# A minibinder against a BetI-type repressor domain protein

The target is a BetI-type transcriptional repressor C-terminal domain-containing protein from Rhodococcus hoagii. Its site combines an N-terminal loop with a largely nonpolar helical surface, bordered at one end by glutamates.

Target sequence: MRHYFPNSEDMLAEALSLARAQQRRRIDSMVVSATPQQHVKQLWREALPLTEESRLEAQVWLAVQVAIKTTRVAEVLDSIDAELDHLCEWTATVLAPASAPAVTGAEIRAFTDGLTMNAVLRPRTFSFDQVAILFDSYLARLQ

The starting binder has 65 residues in three helices, with helix 2 lying along the site.

Starting sequence: MSKREELRKYFKSFSLPELIVFIAVFELFLYRFKDDDDDDDPEAREFKEVALEVLKEVLEKKAKQ

Predicted complex (target, then binder):
Amino acid sequence: MRHYFPNSEDMLAEALSLARAQQRRRIDSMVVSATPQQHVKQLWREALPLTEESRLEAQVWLAVQVAIKTTRVAEVLDSIDAELDHLCEWTATVLAPASAPAVTGAEIRAFTDGLTMNAVLRPRTFSFDQVAILFDSYLARLQ
Amino acid sequence: MSKREELRKYFKSFSLPELIVFIAVFELFLYRFKDDDDDDDPEAREFKEVALEVLKEVLEKKAKQ
């Protein structure tokens, strides 16, 4: 890493990209799951703040969203949003098939973003164990 | 000028929201550099630790104005 950055925009975009790259490496090293349901749940364990590392990653993501939205940073955030939206749509498809009433990816996105925000902002209330319990309970209701 | 004094000068130009974000960034990088990063060395880690200290110092001083 350079001692100085050309400007704060480039540094933030690069930091966010590096956080994603490390998260992606953890996902790529996962053991192949036996079922789509297991695989979706494994992906969420990497995306949700269930460890100190993933909480710190979520903290960066949240801080960037509320503080600075330059063109370069916005592009990286848009890419992350696209990945999260895809995961949420896939989760809906895999865990809540067309039995009525269907849940949407948007509803899953709203719940998991809220859970992430609370885990970062209220860690004493939303410990890693509590986040996992709340998520598992939510997924169980979708079936 | 010491490295710490250079960092103070650099971060003094940052807004309060920018300082908050960069504190979060350096907290993450220091967590990741403690065991497994292939670029980690004593000087690189020390730089990040000093940067985080200075960021918090500048934030606190700016918030009191």

All structures and effects on binding are computed, and none has been measured. Each design adds swaps to the template, the best binder so far. Residues belong to the binder unless identified as the target's.

## Helix 2 and its flanking helices

Pro17Ser with Phe22Trp is predicted to weaken binding. In the template, Pro17 rests on target Ala67 at the start of helix 2, and Phe22 lies against target Ser8, Met11 and Leu12. The variant cannot be placed reliably. The larger indole may crowd the site, or serine may lack proline's rigidity and nonpolar surface.

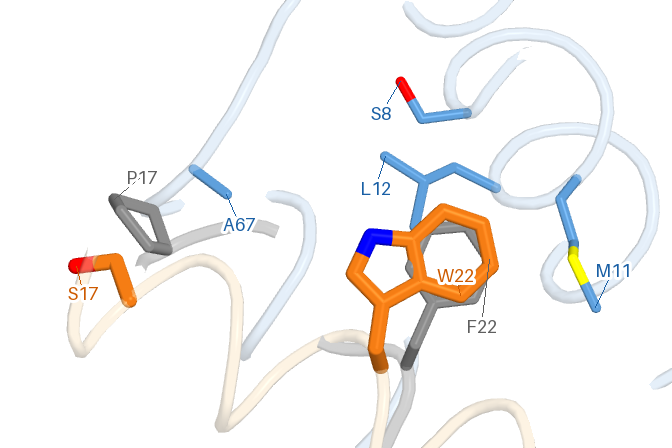
Phe22Trp and Pro17Ser beside target Ser8, Met11, Leu12 and Ala67, with old side chains gray, new ones orange and target residues blue. Dashes in these pictures mark polar contacts in a single prediction; the text counts only contacts that most of the models share.

Glu6His, Phe47Tyr and Lys48Ser together are predicted to be neutral. Tyr47 in helix 3 gains a contact with target His3, while positions 6 and 48 have no lasting partner before or after. Asp35 also comes near target Glu53, and repulsion between these acids may offset any gain.

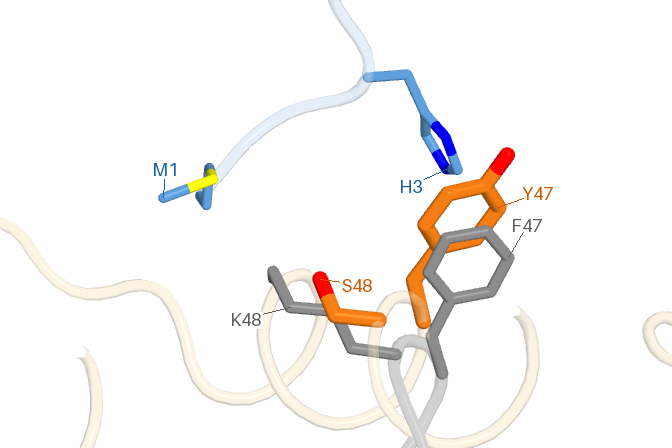
Phe47Tyr and Lys48Ser with target Met1 and His3.

Pairing Glu18Asn with Phe22Leu is expected to reduce affinity. Both original residues meet target Ser8, Glu18 through a hydrogen bond, and the new contacts are uncertain. Asparagine may be too short to keep that bond, and leucine may cover target Met11 and Leu12 less well than a flat ring.

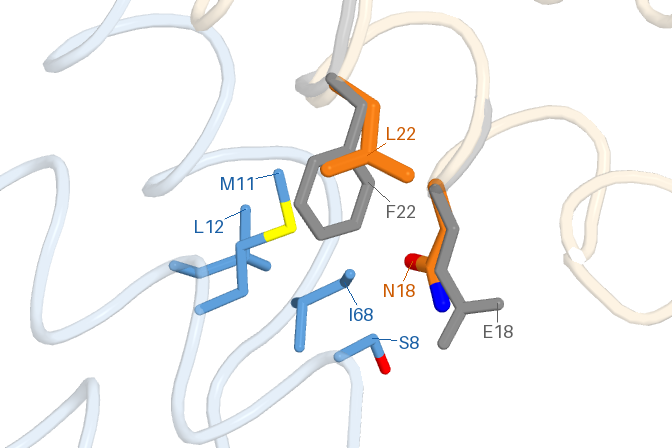
Glu18Asn and Phe22Leu, laid onto the template's pose, with target Ser8, Met11, Leu12 and Ile68.

Phe29Tyr with Phe47Glu leaves predicted binding about the same. The ring at position 29 shifts from target Ala15 to target Leu18, apparently trading one nonpolar contact for another, and Glu47 reaches target Met1. The starting binder remains the template.

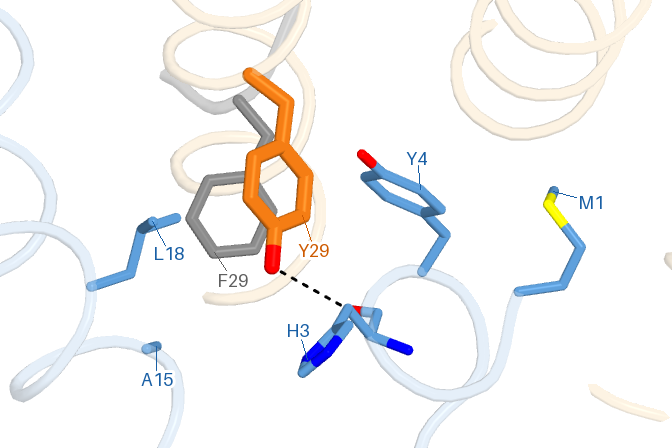
Phe29Tyr with target Met1, His3, Tyr4, Ala15 and Leu18.

Val21Ala with Phe47Tyr is predicted to strengthen binding greatly, and this design becomes the template. Ala21 touches the same target residues as valine did, Leu12, Ala63 and Val64, while Tyr47 makes no persistent contact. A methyl group may let helix 2 settle closer, and alanine also favors helices more than valine does. Tyr47 appeared earlier in a neutral design, which points toward Ala21, although neither swap is tested alone.

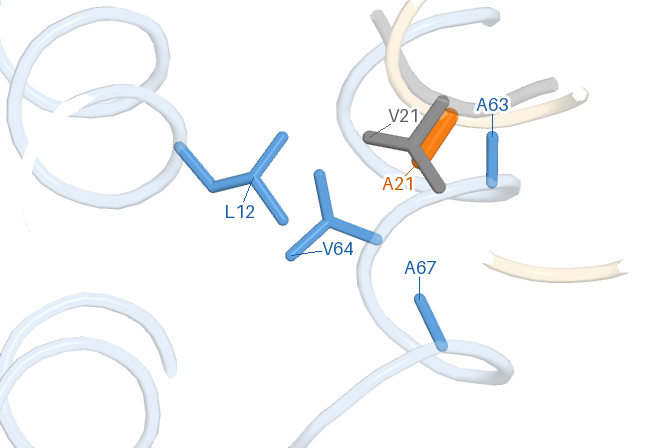
Val21Ala among target Leu12, Ala63, Val64 and Ala67.

## The acidic edge and the nonpolar center

Arg32Leu with Asp35Lys is expected to enhance affinity, and both swaps are carried forward. Arg32 forms salt bridges with target Glu53 and Glu57 but also sits near the positive charge of target Arg26. Leu32 instead lies against target Leu18, Gln22 and Glu53, and Lys35 supplies a salt bridge to target Glu53 where aspartate had no stable contact. The pair plausibly relieves repulsion while keeping a charge partner for this edge, although Pro17 loses touch with target Ala67.

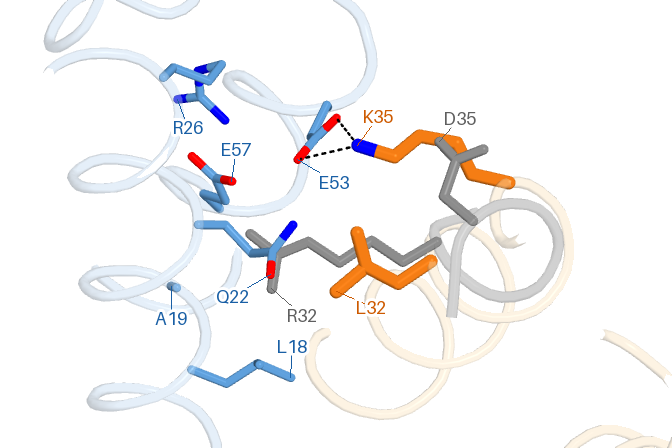
Arg32Leu and Asp35Lys with target Leu18, Gln22, Arg26, Glu53 and Glu57.

The combination of Ala21Ile, Phe22Leu and Tyr31Arg is predicted to be strongly deleterious. No dependable bound arrangement emerges. Isoleucine may be too bulky where Ala21 meets target Ala63 and Val64, consistent with the earlier result for valine. The design also removes the Phe22 ring from target Met11 and Leu12, and the Tyr31 ring from target Glu52, Glu53 and Leu56, so the cause may be shared.

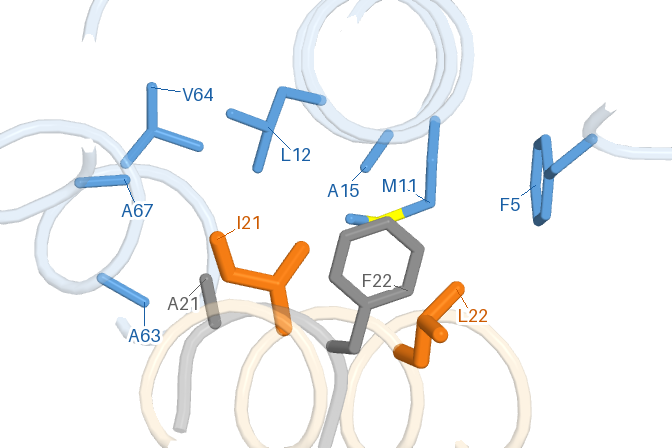
Ala21Ile and Phe22Leu with target Met11, Leu12, Ala63 and Val64.

With Val25Ala and Asp39Glu, affinity is expected to stay much the same, and the template is kept. Val25 touches target Ala15 and Val60, whereas Ala25 touches target Met11. Leu28 loses contact with target Leu56 and Glu57, and loop position 39 stays off the interface. Position 25 seems to tolerate a smaller nonpolar group.

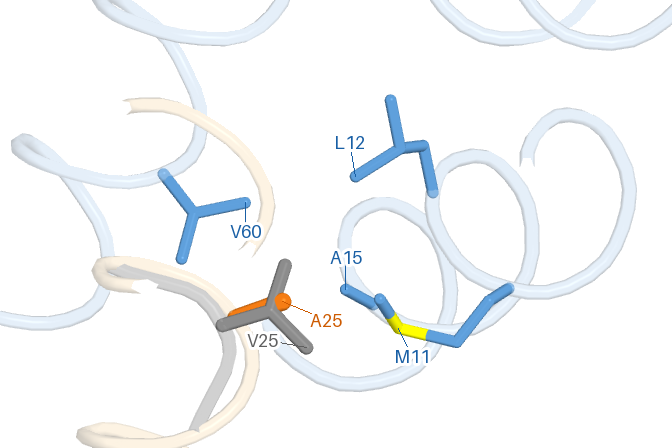
Val25Ala with target Met11, Leu12, Ala15 and Val60.

## The target's N-terminal loop and adjoining helix

Lys3Leu, Leu7Ala and Phe22His are together predicted to be beneficial, and all three enter the template. Unlike lysine, Leu3 engages target Tyr4 and Phe5, while Ala7 keeps its position's contact with target Phe5. His22 preserves the packing against target Ser8, Met11 and Leu12. Tyr10 gains a hydrogen bond to the backbone of target Ser8, and Val25 loses target Val60. Helix 1 may now fit the aromatic loop better, and a smaller, polar ring may suit the nearby serine.

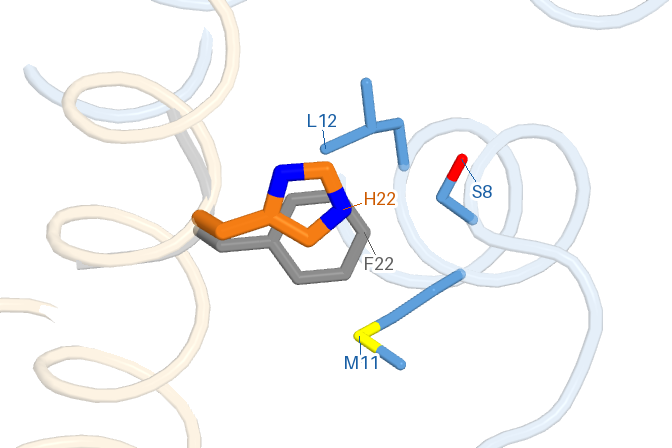
Phe22His against target Ser8, Met11 and Leu12.

Tyr10Leu with Glu27Ser is predicted to weaken binding sharply. In the template, Tyr10 lies on target Phe5 and hydrogen-bonds to the backbone of target Pro6 and Ser8, while Glu27 bonds to target Gln59. The variant's placement is unresolved, but leucine has no hydroxyl and serine has little reach, so both polar anchors are probably lost.

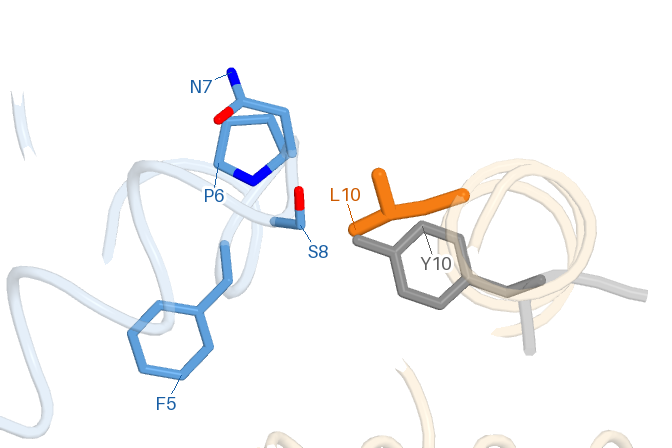
Tyr10Leu beside target Phe5, Pro6, Asn7 and Ser8.

For Phe29Lys with Phe33Glu, the predicted effect is neutral, and neither swap is retained. Phe29 covers target Ala15 and Leu18, whereas Lys29 only grazes the latter. Position 33 has no regular partner in either form, and His22 gains a hydrogen bond to target Ser8. Neither phenylalanine appears essential.

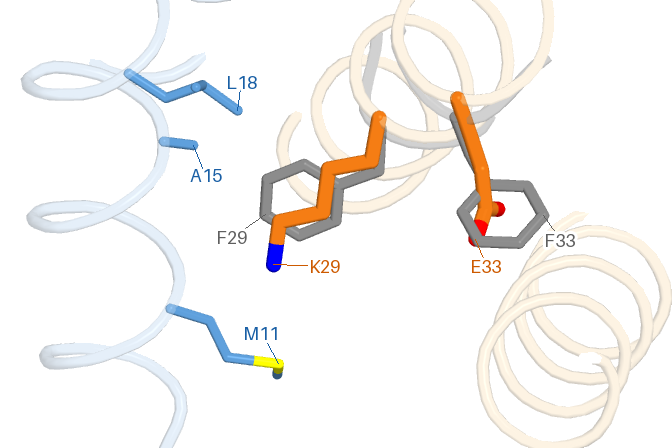
Phe29Lys and Phe33Glu with target Met11, Ala15 and Leu18.

Ala51Thr and Leu55Ala, both in helix 3, are expected to enhance affinity and give the new template. Thr51 touches target Phe5 as alanine did, and position 55 remains off the interface. Elsewhere, Glu18 gains a hydrogen bond to target Ser8, and Ala21 and Val25 reach target Leu12 and Met11, respectively. In exchange, Leu3 loses target Tyr4, Phe11 loses target Phe5, and Tyr10 loses its bond to target Ser8. The helices may settle differently, but the swapped residues' own contacts do not explain the gain.

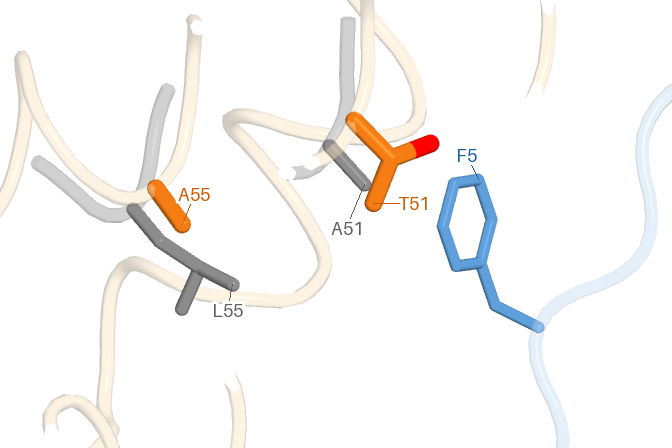
Ala51Thr and Leu55Ala with target Phe5.

Ala7Leu with His22Phe is expected to reduce affinity greatly. Ala7 faces target Phe5 and His22 faces target Ser8, Met11 and Leu12, but their replacements yield no trustworthy complex. Earlier templates accommodated both Leu7 and Phe22. The fit reached with Leu3, Thr51 and Ala55 may therefore leave less room for one or both.

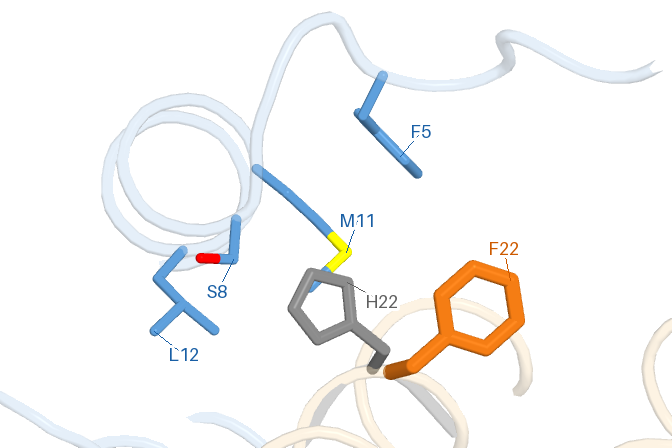
His22Phe with target Phe5, Ser8, Met11 and Leu12.

## Along the helix 2 face and helix 1

Leu28Asn with Lys35Glu is predicted to be highly deleterious. Leu28 spans target Ala19, Leu56, Glu57 and Val60, and Lys35 pairs with target Glu53. The new contacts cannot be assigned with confidence. Asparagine would put a polar amide on a mostly nonpolar patch, and glutamate would turn attraction into repulsion, so either could account for the loss.

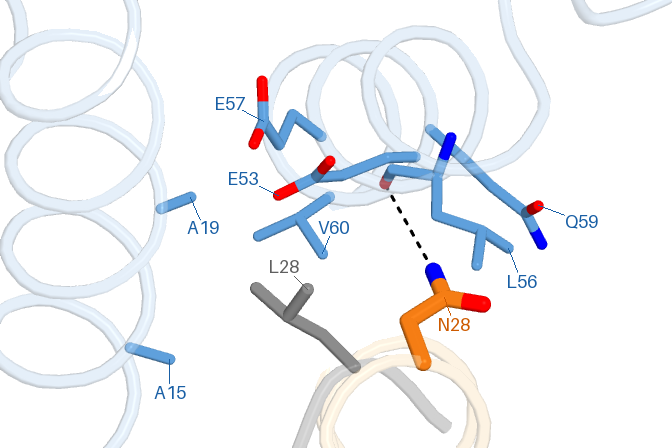
Leu28Asn with target Ala19, Leu56, Glu57 and Val60.

Together, Phe14Gln, His22Ala and Val25Trp are predicted to weaken binding substantially. Gln14 replaces packing against target Ser8 with a hydrogen bond, and Ala22 keeps only target Met11. Trp25 gives up valine's contact with target Val60 and spreads across target Pro6, Met11, Glu14 and Ala15. Glu18, Ala21 and Phe26 also lose packing, which suggests that the indole displaces helix 2, that alanine leaves a gap, or both.

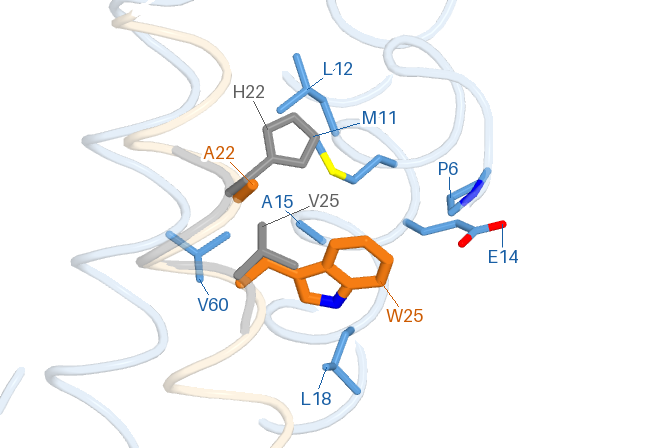
Val25Trp and His22Ala with target Pro6, Met11, Leu12, Glu14, Ala15 and Val60.

Ala7Glu with Leu32Val is expected to reduce affinity by a large margin. Position 7 loses target Phe5, as do Leu3 and Glu6, although Phe29 now touches that ring. Val32 keeps target Leu18 and Gln22 but no longer reaches target Glu53. A charge facing the aromatic loop may loosen helix 1, and the shorter valine may add to the cost.

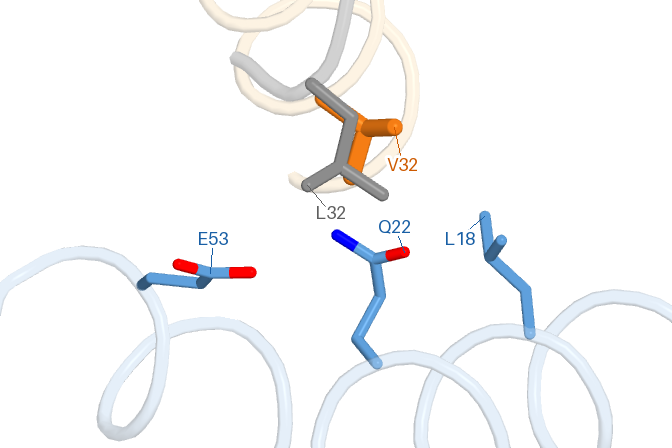
Leu32Val with target Leu18, Gln22 and Glu53.

Introducing Glu18Gln, His22Tyr and Leu28Gln is predicted to be severely deleterious. In the template, Glu18 contacts target Ser8 and Ile68, His22 sits by target Met11 and Leu12, and Leu28 covers the patch around target Val60. The variant has no convincing bound position. Lost charge, a longer ring and a buried amide are all possible causes.

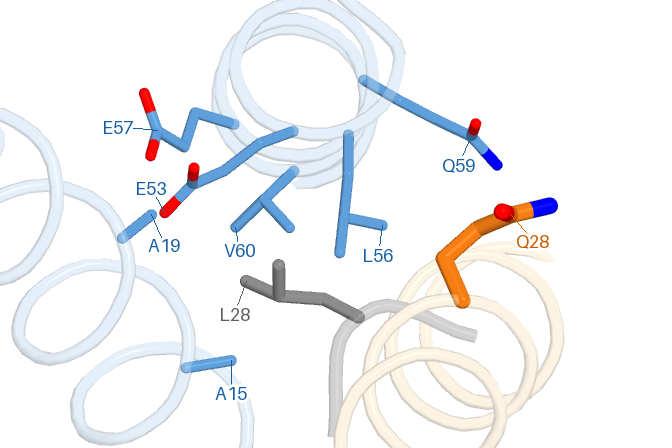
Leu28Gln with target Ala19, Leu56, Glu57 and Val60.

Glu6Asp with Tyr31Gln is predicted to weaken binding greatly. The shorter Asp6 keeps target Phe5 but loses target His3, and Gln31 keeps target Glu53 and Leu56 but loses target Glu52. The bond from Glu27 to target Gln59 also disappears, along with packing of Val25 on target Val60 and Leu28 on target Glu57. The Tyr31 ring may help seat this stretch of helix, though its effect is not separated from that of position 6.

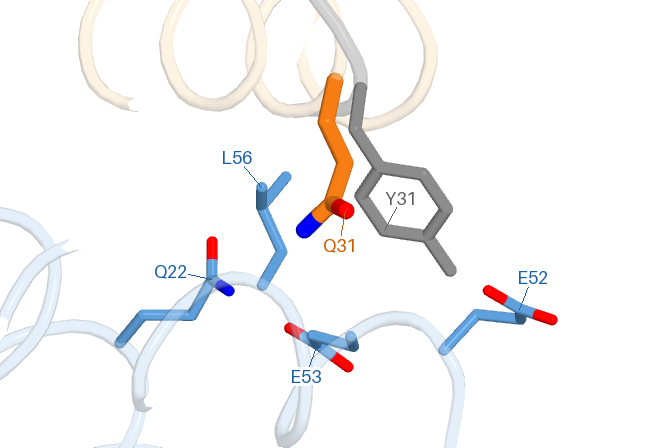
Tyr31Gln with target Gln22, Glu52, Glu53 and Leu56.

## The complete interface

The best design is the template produced by Ala51Thr and Leu55Ala. It also carries Lys3Leu, Leu7Ala, Val21Ala, Phe22His, Arg32Leu, Asp35Lys and Phe47Tyr. Its interface is confidently modelled, and it is predicted to bind far better than the starting binder.

Final sequence: MSLREEARKYFKSFSLPELIAHIAVFELFLYLFKKDDDDDDPEAREYKEVTLEVAKEVLEKKAKQ

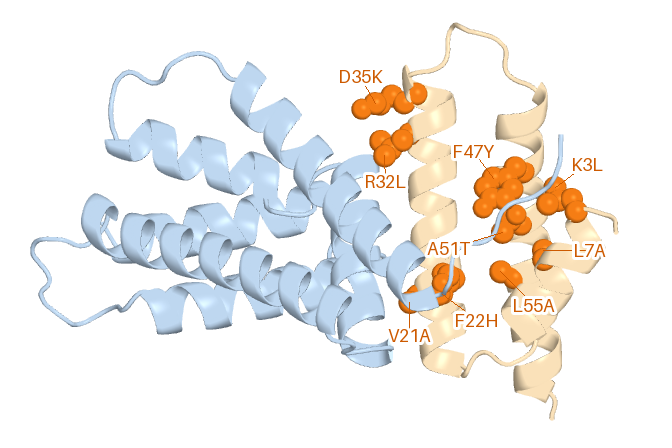
The final complex, with the target pale blue, the binder pale orange and side chains that differ from the start as orange spheres.

Because the swaps come in groups, preferences at single positions are inferences. On helix 2, the predictions favor a small Ala21 against target Leu12, Ala63 and Val64, a compact His22 ring, valine or alanine at position 25, a nonpolar Leu28 and an aromatic Tyr31. At the acidic edge they favor Leu32 for packing and Lys35 opposite target Glu53. Glu18 and Glu27 supply hydrogen bonds to target Ser8 and Gln59.

At the loop, the favored design surrounds target Phe5 with Leu3, Glu6, a small Ala7, Tyr10, Tyr47 and Thr51, and both tyrosines hydrogen-bond to the target backbone. Positions 29 and 33 tolerate charged residues. The predictions disfavor designs with bulky side chains at 21 or 25, an enlarged or missing ring at 22, polar amides at 28, acids at 7 or 35, or the loss of tyrosine at 10 or 31.